Student: A lone cysteine lies on a strand of our target, a FeoA domain protein from the Terrabacteria group, at the site facing an antibody Fv.

Target: MEQKSVYDMDIGEKGVISDLLNFDIKTRHRFLDLGIAPQSKITLLNRVNFKHLYLIEVDDVEFCIRKVDAKNVIVTIE

Starting Fv: VH: QVQLVQSGAEVKKPGASVKVSCKASGYTFTDRSMHWVRQAPGQGLEWMGRIQPKKGTTKYAPRLQDRVTMTRDTSTSTVYMELSSLRSEDTAVYYCASFRRPDAYWGQGTTVTVSS VL: DVVMTQSPLSLPVTLGQPASISCKSSQSSEDDINSFLLNWFQQRPGQSPRRLIYQLSKRAPGVPDRFSGSGSGTDFTLKISRVEAEDVGVYYCLQKFGTVDLFGQGTRLEIK

Here is the predicted structure of the unmutated complex.
């Protein structure tokens, strides 16, 4: 099974979040509180603002995250 | 076809609780959060919260979080919204809604009247 | 407290003329990038709401192309290029802030 960050996903690609271990503690807690967490389903919906922002869907909830954070959301592709 | 069918109208006294049900069909129940939105007579829409049915995780509007509880029963594809310590200001139509992108689906609404 | 403020609250329009509805957030969050997630809903008299616009500018299925959404930062606009009789109703923006969603107070569109 392939692993990659959200940054490296193709638009429309789906997977399951595997870990957030590369985030600092404060950012990791914020993402967990939003529901962006290991074992959640994720889809990359689009890249906007000159690819600085990543539009994602996690367990049917839409989020917009920055490129720097997208590099730290690790996903197992299926 | 996606359908959200809600329980019937309720009349309650101040201080009581109400529990409204919303049964989903036409999609995989656990794939989508269910939202609750209310509308007081002559007023706009107020988002109350959401529940993700697979995990049962919830988020509530801060103004309501001490009085609202959302639960689900995956075996019947049904979500529940319970509002406690009712006040006359809670008189409203209560909607469940599924925001399945690109569409959104809404229940028919449940009128809850709180009167002494 | 973050609020979404719509203007005007009441919008009488002549049939066939354009209409424009504004939605403005009172402040931005640290990650004020959620502007790309803005929704517009329409509620016709006596009906449940329906989605018109999602992700700022995308029309929901079945929504006529006379409806368009735009905006950036804290300021958002719904436009109707030519108002038809079936457009009577109340229009709401919906914006995500952190883990919660917030509706604007609504704009009532009427044919004058």
């Amino acid at each position: 099974m392939e692993q990659k960050s959200v940054y490296d996903m193709d638009i429309g690609e789906k997977g399951v979040i595997s870990d957030l271990l590369n985030f600092d503690i404060k950012t990791r807690h914020r993402f967990l509180d939003l529901g962006i967490a290991p074992q959640s389903k994720i889809t990359l919906l689009n890249r906007v603002n000159f690819k600085h922002l990543y539009l994602i869907e996690v367990d049917d909830v839409e989020f917009c995250i920055r490129k720097v954070d997208a590099k730290n959301v690790i996903v197992t592709i299926e | 076809q996606v359908q959200l069918v809600q329980s019937g109208a309720e009349v309650k006294k101040p201080g009581a609780s109400v529990k409204v049900s919303c049964k989903a069909s036409g999609y995989t129940f656990t794939d989508r959060s269910m939202h609750w939105v209310r509308q007081a007579p002559g007023q706009g829409l107020e988002w109350m919260g959401r529940i993700q049915p697979k995990k049962g995780t919830t988020k509530y509007a801060p103004r309501l979080q001490d009085r609202v509880t959302m639960t689900r029963d995956t075996s019947t594809s049904t979500v529940y919204m319970e509002l406690s310590s009712l006040r006359s200001e809670d008189t409203a139509v209560y909607y469940c809604a599924s925001f399945r992108r690109p569409d959104a689906y809404w229940g028919q609404g449940t009128t809850v009247t709180v009167s002494s | 407290d973050v609020v979404m403020t719509q203007s005007p609250l009441s919008l009488p329009v002549t049939l066939g003329q354009p209409a424009s509805i504004s939605c403005k957030s009172s402040q931005s969050s640290e990650d004020d990038i959620n502007s790309f997630l803005l929704n517009w809903f329409q509620q016709r008299p006596g009906q449940s709401p329906r989605r018109l616009i999602y992700q700022l500018s995308k029309r929901a299925p079945g929504v006529p192309d006379r409806f368009s959404g735009s905006g950036s930062g804290t300021d958002f606009t719904l436009k109707i290029s030519r108002v038809e009789a079936e457009d009577v109703g109340v229009y709401y923006c919906l914006q995500k802030f952190g883990t919660v969603d917030l509706f604007g107070q609504g704009t009532r569109l009427e044919i004058k």

How should I read the mutations?

Tutor: HC and LC mark the antibody's heavy and light chains, each numbered sequentially; unprefixed residues are the target's. Each step is compared with the working design, the best so far. All structures and binding effects are computed, with no experimental test.

Student: What does HC R101L/LC F36W/LC L37W do?

Tutor: It is predicted to weaken binding. Leucine in CDR-H3 gives up arginine's salt bridges to E57 and E62, a plausible cost. In CDR-L1, LC W36 keeps the old contacts, while LC W37 hydrogen-bonds to E62 but leaves L55 and F63.

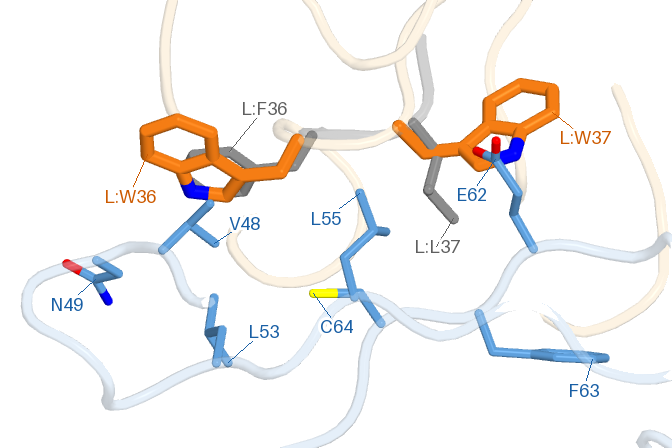
LC F36W/LC L37W near V48, L53, L55 and E62, with old side chains gray, new ones orange and target residues blue. The close-ups each come from a single predicted structure, whose polar contacts are dashed; a bond that most other predictions lack is treated as absent in the text.

Student: And HC K55L/LC I33L/LC G98M?

Tutor: That is predicted to be tolerated, without displacing the working design. HC K55's salt bridge to D59 goes, so it seems dispensable here. LC L33 still rests against L53, C64 and R66, and LC M98 only grazes L34.

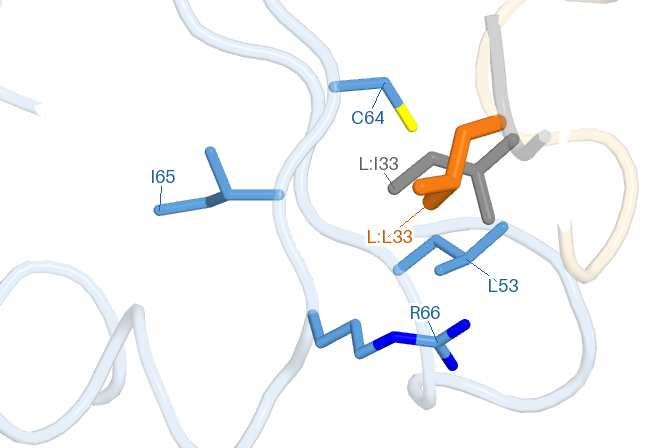
LC I33L beside L53, C64, I65 and R66.

Student: What about HC D31E/LC F36Y?

Tutor: The pair is computed to be favorable and becomes the working design. Tyrosine keeps the ring against V48, N49 and L53 and also reaches L55. HC E31 makes little contact, but HC K54 no longer crowds the like-charged K41. Either mutation could be responsible.

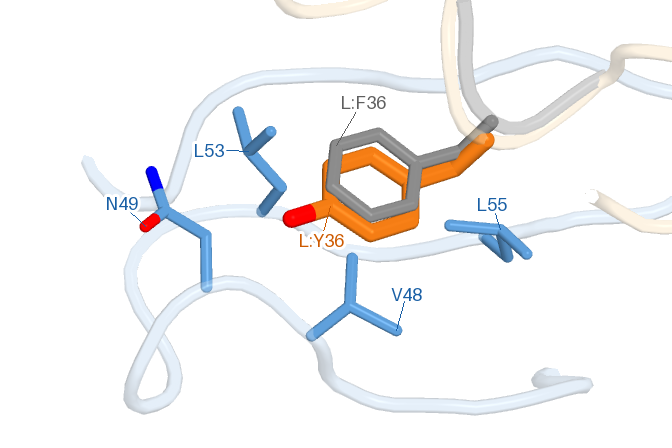
LC F36Y among V48, N49, L53 and L55.

Student: HC S33N, on its own?

Tutor: This variant is expected to be a stronger binder, and it carries forward. The CDR-H1 residue keeps its backbone hydrogen bond to D60, and the new amide bonds to the backbones of D59 and D60, suggesting a close fit to that loop. HC R32 also gains a salt bridge to D60.

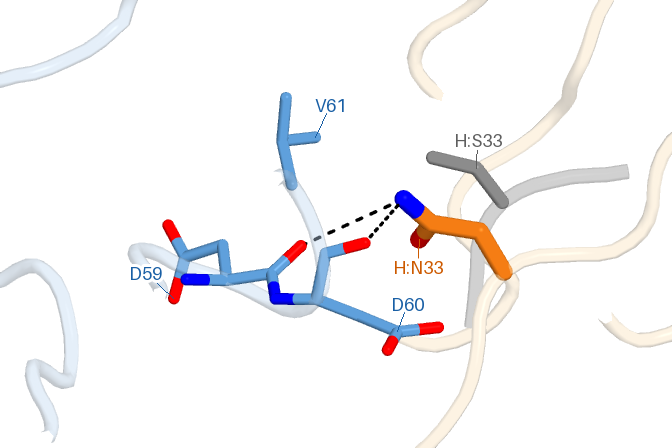
HC S33N next to D59, D60 and V61.

Student: How does LC I33P/LC Y36S fare?

Tutor: It is predicted to destabilize the complex. Proline retains only C64, and serine hardly reaches the V48, L53 and L55 surface that tyrosine covers. Lost hydrophobic packing is the likely reason.

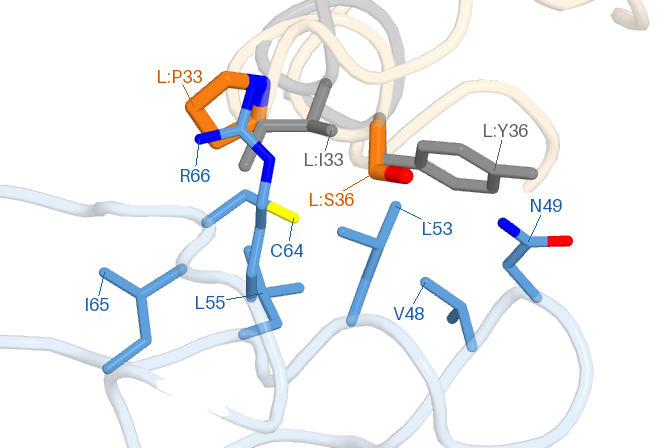
LC I33P/LC Y36S near V48, L53, L55 and C64.

Student: Next, HC R32Q/LC E30D/LC L37E?

Tutor: The combination is predicted to be severely damaging. No reliable bound arrangement emerges, so its contacts are unknown. It removes the charge that pairs with E57 and D60 and puts an acid where leucine meets E62, F63 and C64; either could hurt.

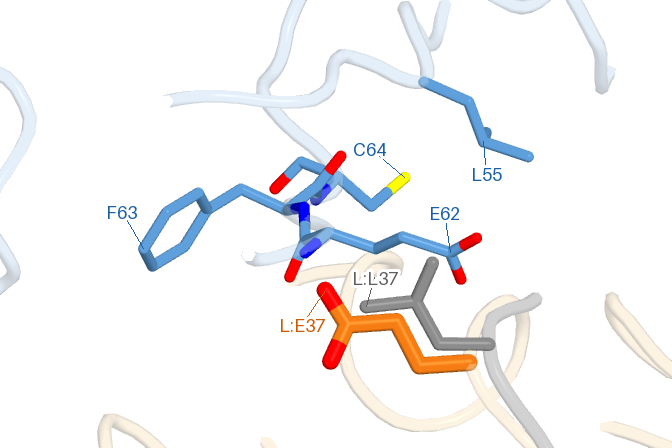
LC L37E near L55, E62, F63 and C64, with the variant overlaid on the earlier design's pose.

Student: What of HC Q52N/HC A104D/LC S35A?

Tutor: These are predicted to strengthen binding, and all join the working design. HC N52 just brushes D59, like the glutamine, and the other positions make no lasting target contact. Salt bridges do form from HC K55 to D59 and HC R101 to D60, so the effect may be indirect.

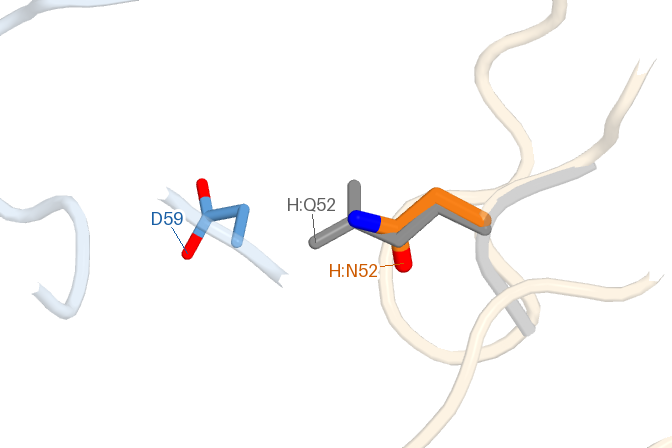
HC Q52N beside D59.

Student: What happens with HC N33R?

Tutor: It is predicted to weaken binding sharply. Arginine gains a salt bridge to D60 but loses asparagine's bond to that residue's backbone. HC R32 also parts from E57, and HC R50 from V61. Apparently, fit matters more here than opposite charge.

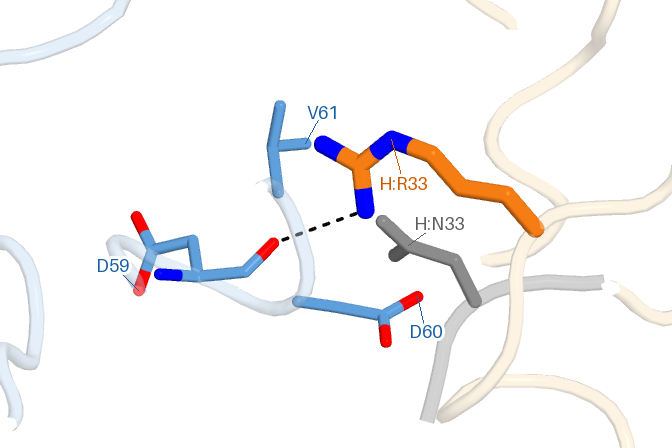
HC N33R against D59, D60 and V61.

Student: And HC N33R/HC N52H/HC K59H?

Tutor: Expect a much weaker binder from this model too. Arginine again misses the D60 backbone, and HC R32 loses its D60 salt bridge. The CDR-H2 histidines offer little or no contact to compensate.

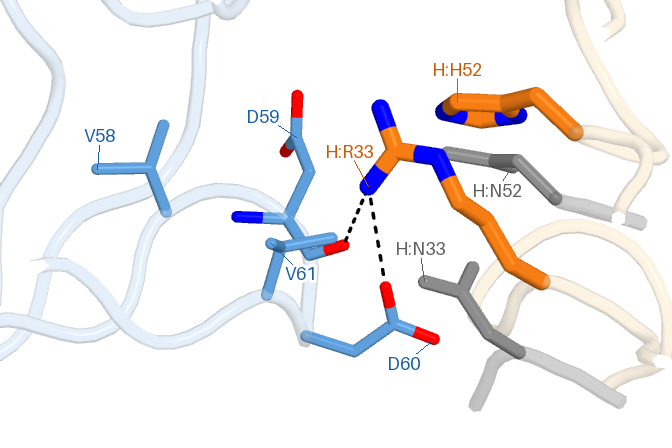
HC N33R/HC N52H near V58, D59, D60 and V61.

Student: How about LC I33P/LC K96Q?

Tutor: Predicted binding is about unchanged, so the working design stays. Proline holds L53 and C64 but drops R66, while glutamine in CDR-L3 trades packing on E62 and F63 for a hydrogen bond to E62. This hints that LC Y36S was the costlier partner of that proline earlier.

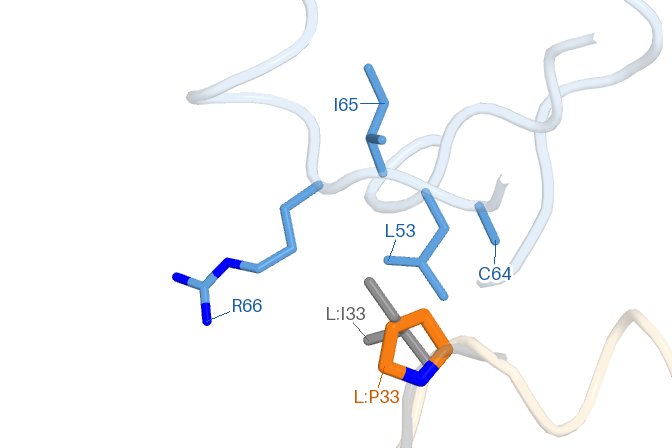
LC I33P by L53, C64, I65 and R66.

Student: What does HC K55N/LC L37W/LC K58R bring?

Tutor: It is computed to be highly unfavorable. HC N55 loses the D59 salt bridge, and HC N33 its bond to that backbone. LC W37 and LC K96 both lose F63, while LC R58 stays peripheral. Tryptophan may be too bulky, though it never appears alone.

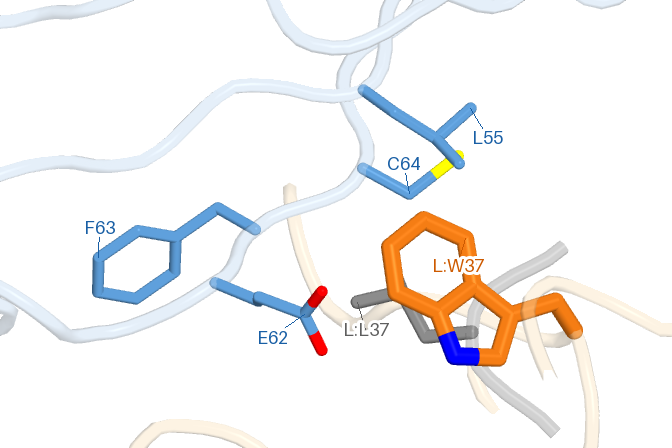
LC L37W near L55, E62, F63 and C64, with the old binder overlaid on the new pose.

Student: And HC N33Y/LC N34Y/LC Q55L?

Tutor: They are predicted to destabilize the complex greatly. HC Y33 lies against D59 and V61 without asparagine's bonds to the loop backbone. LC L55 cannot make glutamine's hydrogen bond to N46, and LC Y34 finds no steady partner.

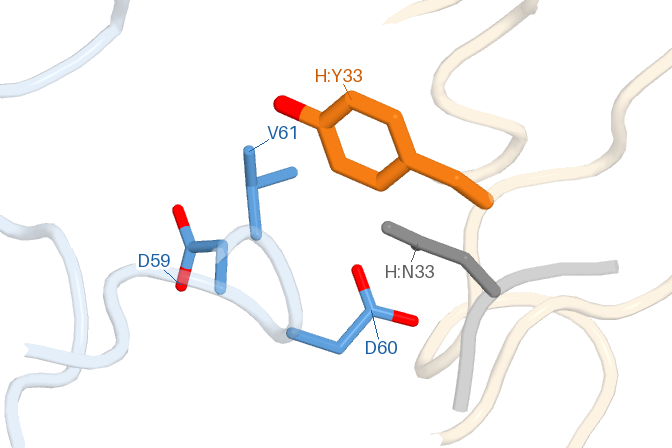
HC N33Y beside D59, D60 and V61.

Student: What about HC R32K/HC R101K/LC Y36G?

Tutor: The result is expected to be a weaker binder, with a shifted pose. Of the arginines' salt bridges to E57, D60 and E62, the lysines keep only the one to E62, perhaps because an amine cannot span acids as a guanidinium can. Glycine also abandons tyrosine's hydrophobic patch, so the causes are entangled.

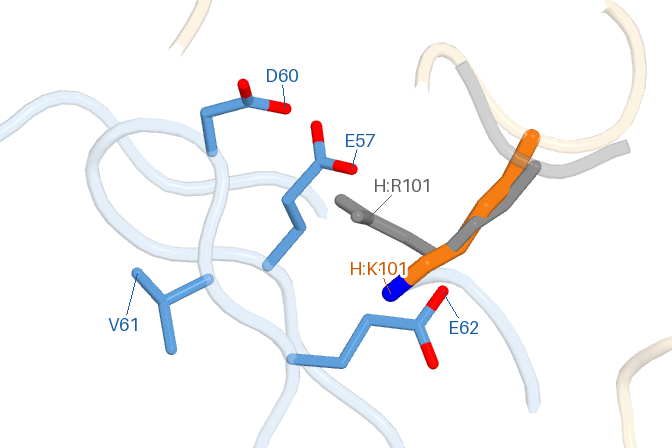
HC R101K near E57, D60, V61 and E62.

Student: LC N34Q?

Tutor: It is computed to be roughly neutral and is not kept. The longer amide reaches C64's backbone with a hydrogen bond, but HC R32 loses E57, possibly offsetting that.

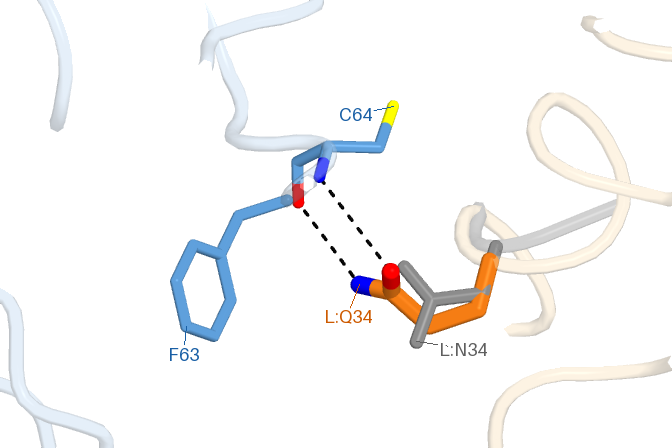
LC N34Q next to F63 and C64.

Student: How does HC N33D/HC R101P/LC I33R do?

Tutor: It is predicted to be very damaging. HC D33 sets a negative charge beside D60 and loses the amide's hydrogen bonds, while proline erases HC R101's salt bridges. LC R33 packs and bonds to C64's backbone, but sits near R30 and R66. Repulsion probably contributes at both sites.

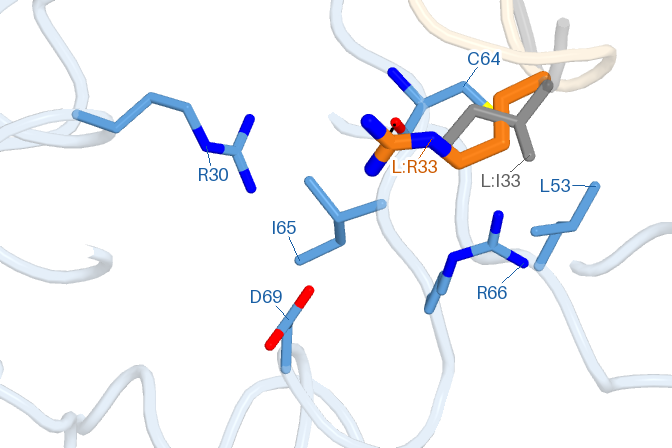
LC I33R among R30, L53, C64, R66 and D69.

Student: And HC N33I/HC N52Q/LC Y36L?

Tutor: This set is predicted to weaken binding greatly. Isoleucine touches D60 and V61, but its side chain cannot hydrogen-bond to the loop. LC L36 keeps V48 and L53 while losing N49 and L55, and HC Q52 remains marginal.

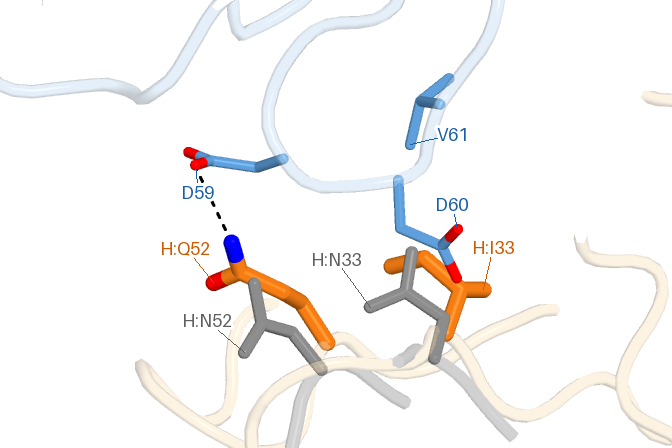
HC N33I/HC N52Q near D59, D60 and V61.

Student: Which design comes out best?

Tutor: The one carrying HC D31E/HC S33N/HC Q52N/HC A104D/LC S35A/LC F36Y. It is expected to be a far stronger binder than the start, and its interface is modeled with confidence.

Final Fv: VH: QVQLVQSGAEVKKPGASVKVSCKASGYTFTERNMHWVRQAPGQGLEWMGRINPKKGTTKYAPRLQDRVTMTRDTSTSTVYMELSSLRSEDTAVYYCASFRRPDDYWGQGTTVTVSS VL: DVVMTQSPLSLPVTLGQPASISCKSSQSSEDDINAYLLNWFQQRPGQSPRRLIYQLSKRAPGVPDRFSGSGSGTDFTLKISRVEAEDVGVYYCLQKFGTVDLFGQGTRLEIK

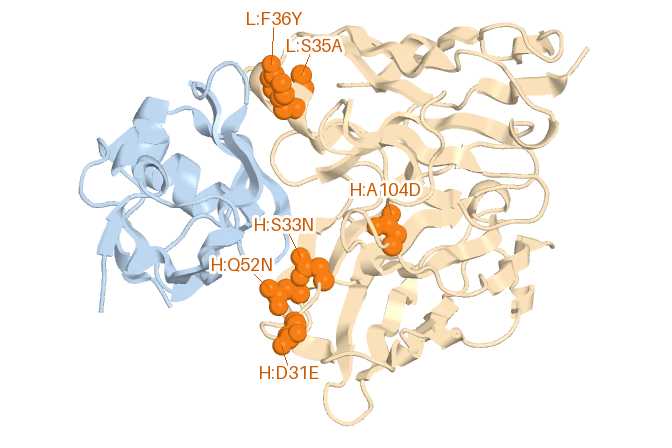
The whole final complex, target pale blue and binder pale orange, with side chains that differ from the start as orange spheres.

Student: So what does this target want?

Tutor: The predictions favor arginines at HC R32 and HC R101 for the acidic E57, D60 and E62, and a small neutral amide, HC N33, for the D59 and D60 backbone. That asparagine has the clearest support, from single mutations. They also favor an aromatic LC Y36 over V48, N49, L53 and L55, and a compact hydrophobic LC L37 against L55, F63 and C64. LC I33 appears more forgiving, accepting leucine or proline in some combinations.

The predictions argue against bulky, hydrophobic or charged replacements for HC N33, replacing either arginine, shrinking LC Y36, tryptophan or glutamate for LC L37, and positive charge near R30 and R66. Apart from HC N33R, those warnings rest on combined mutations.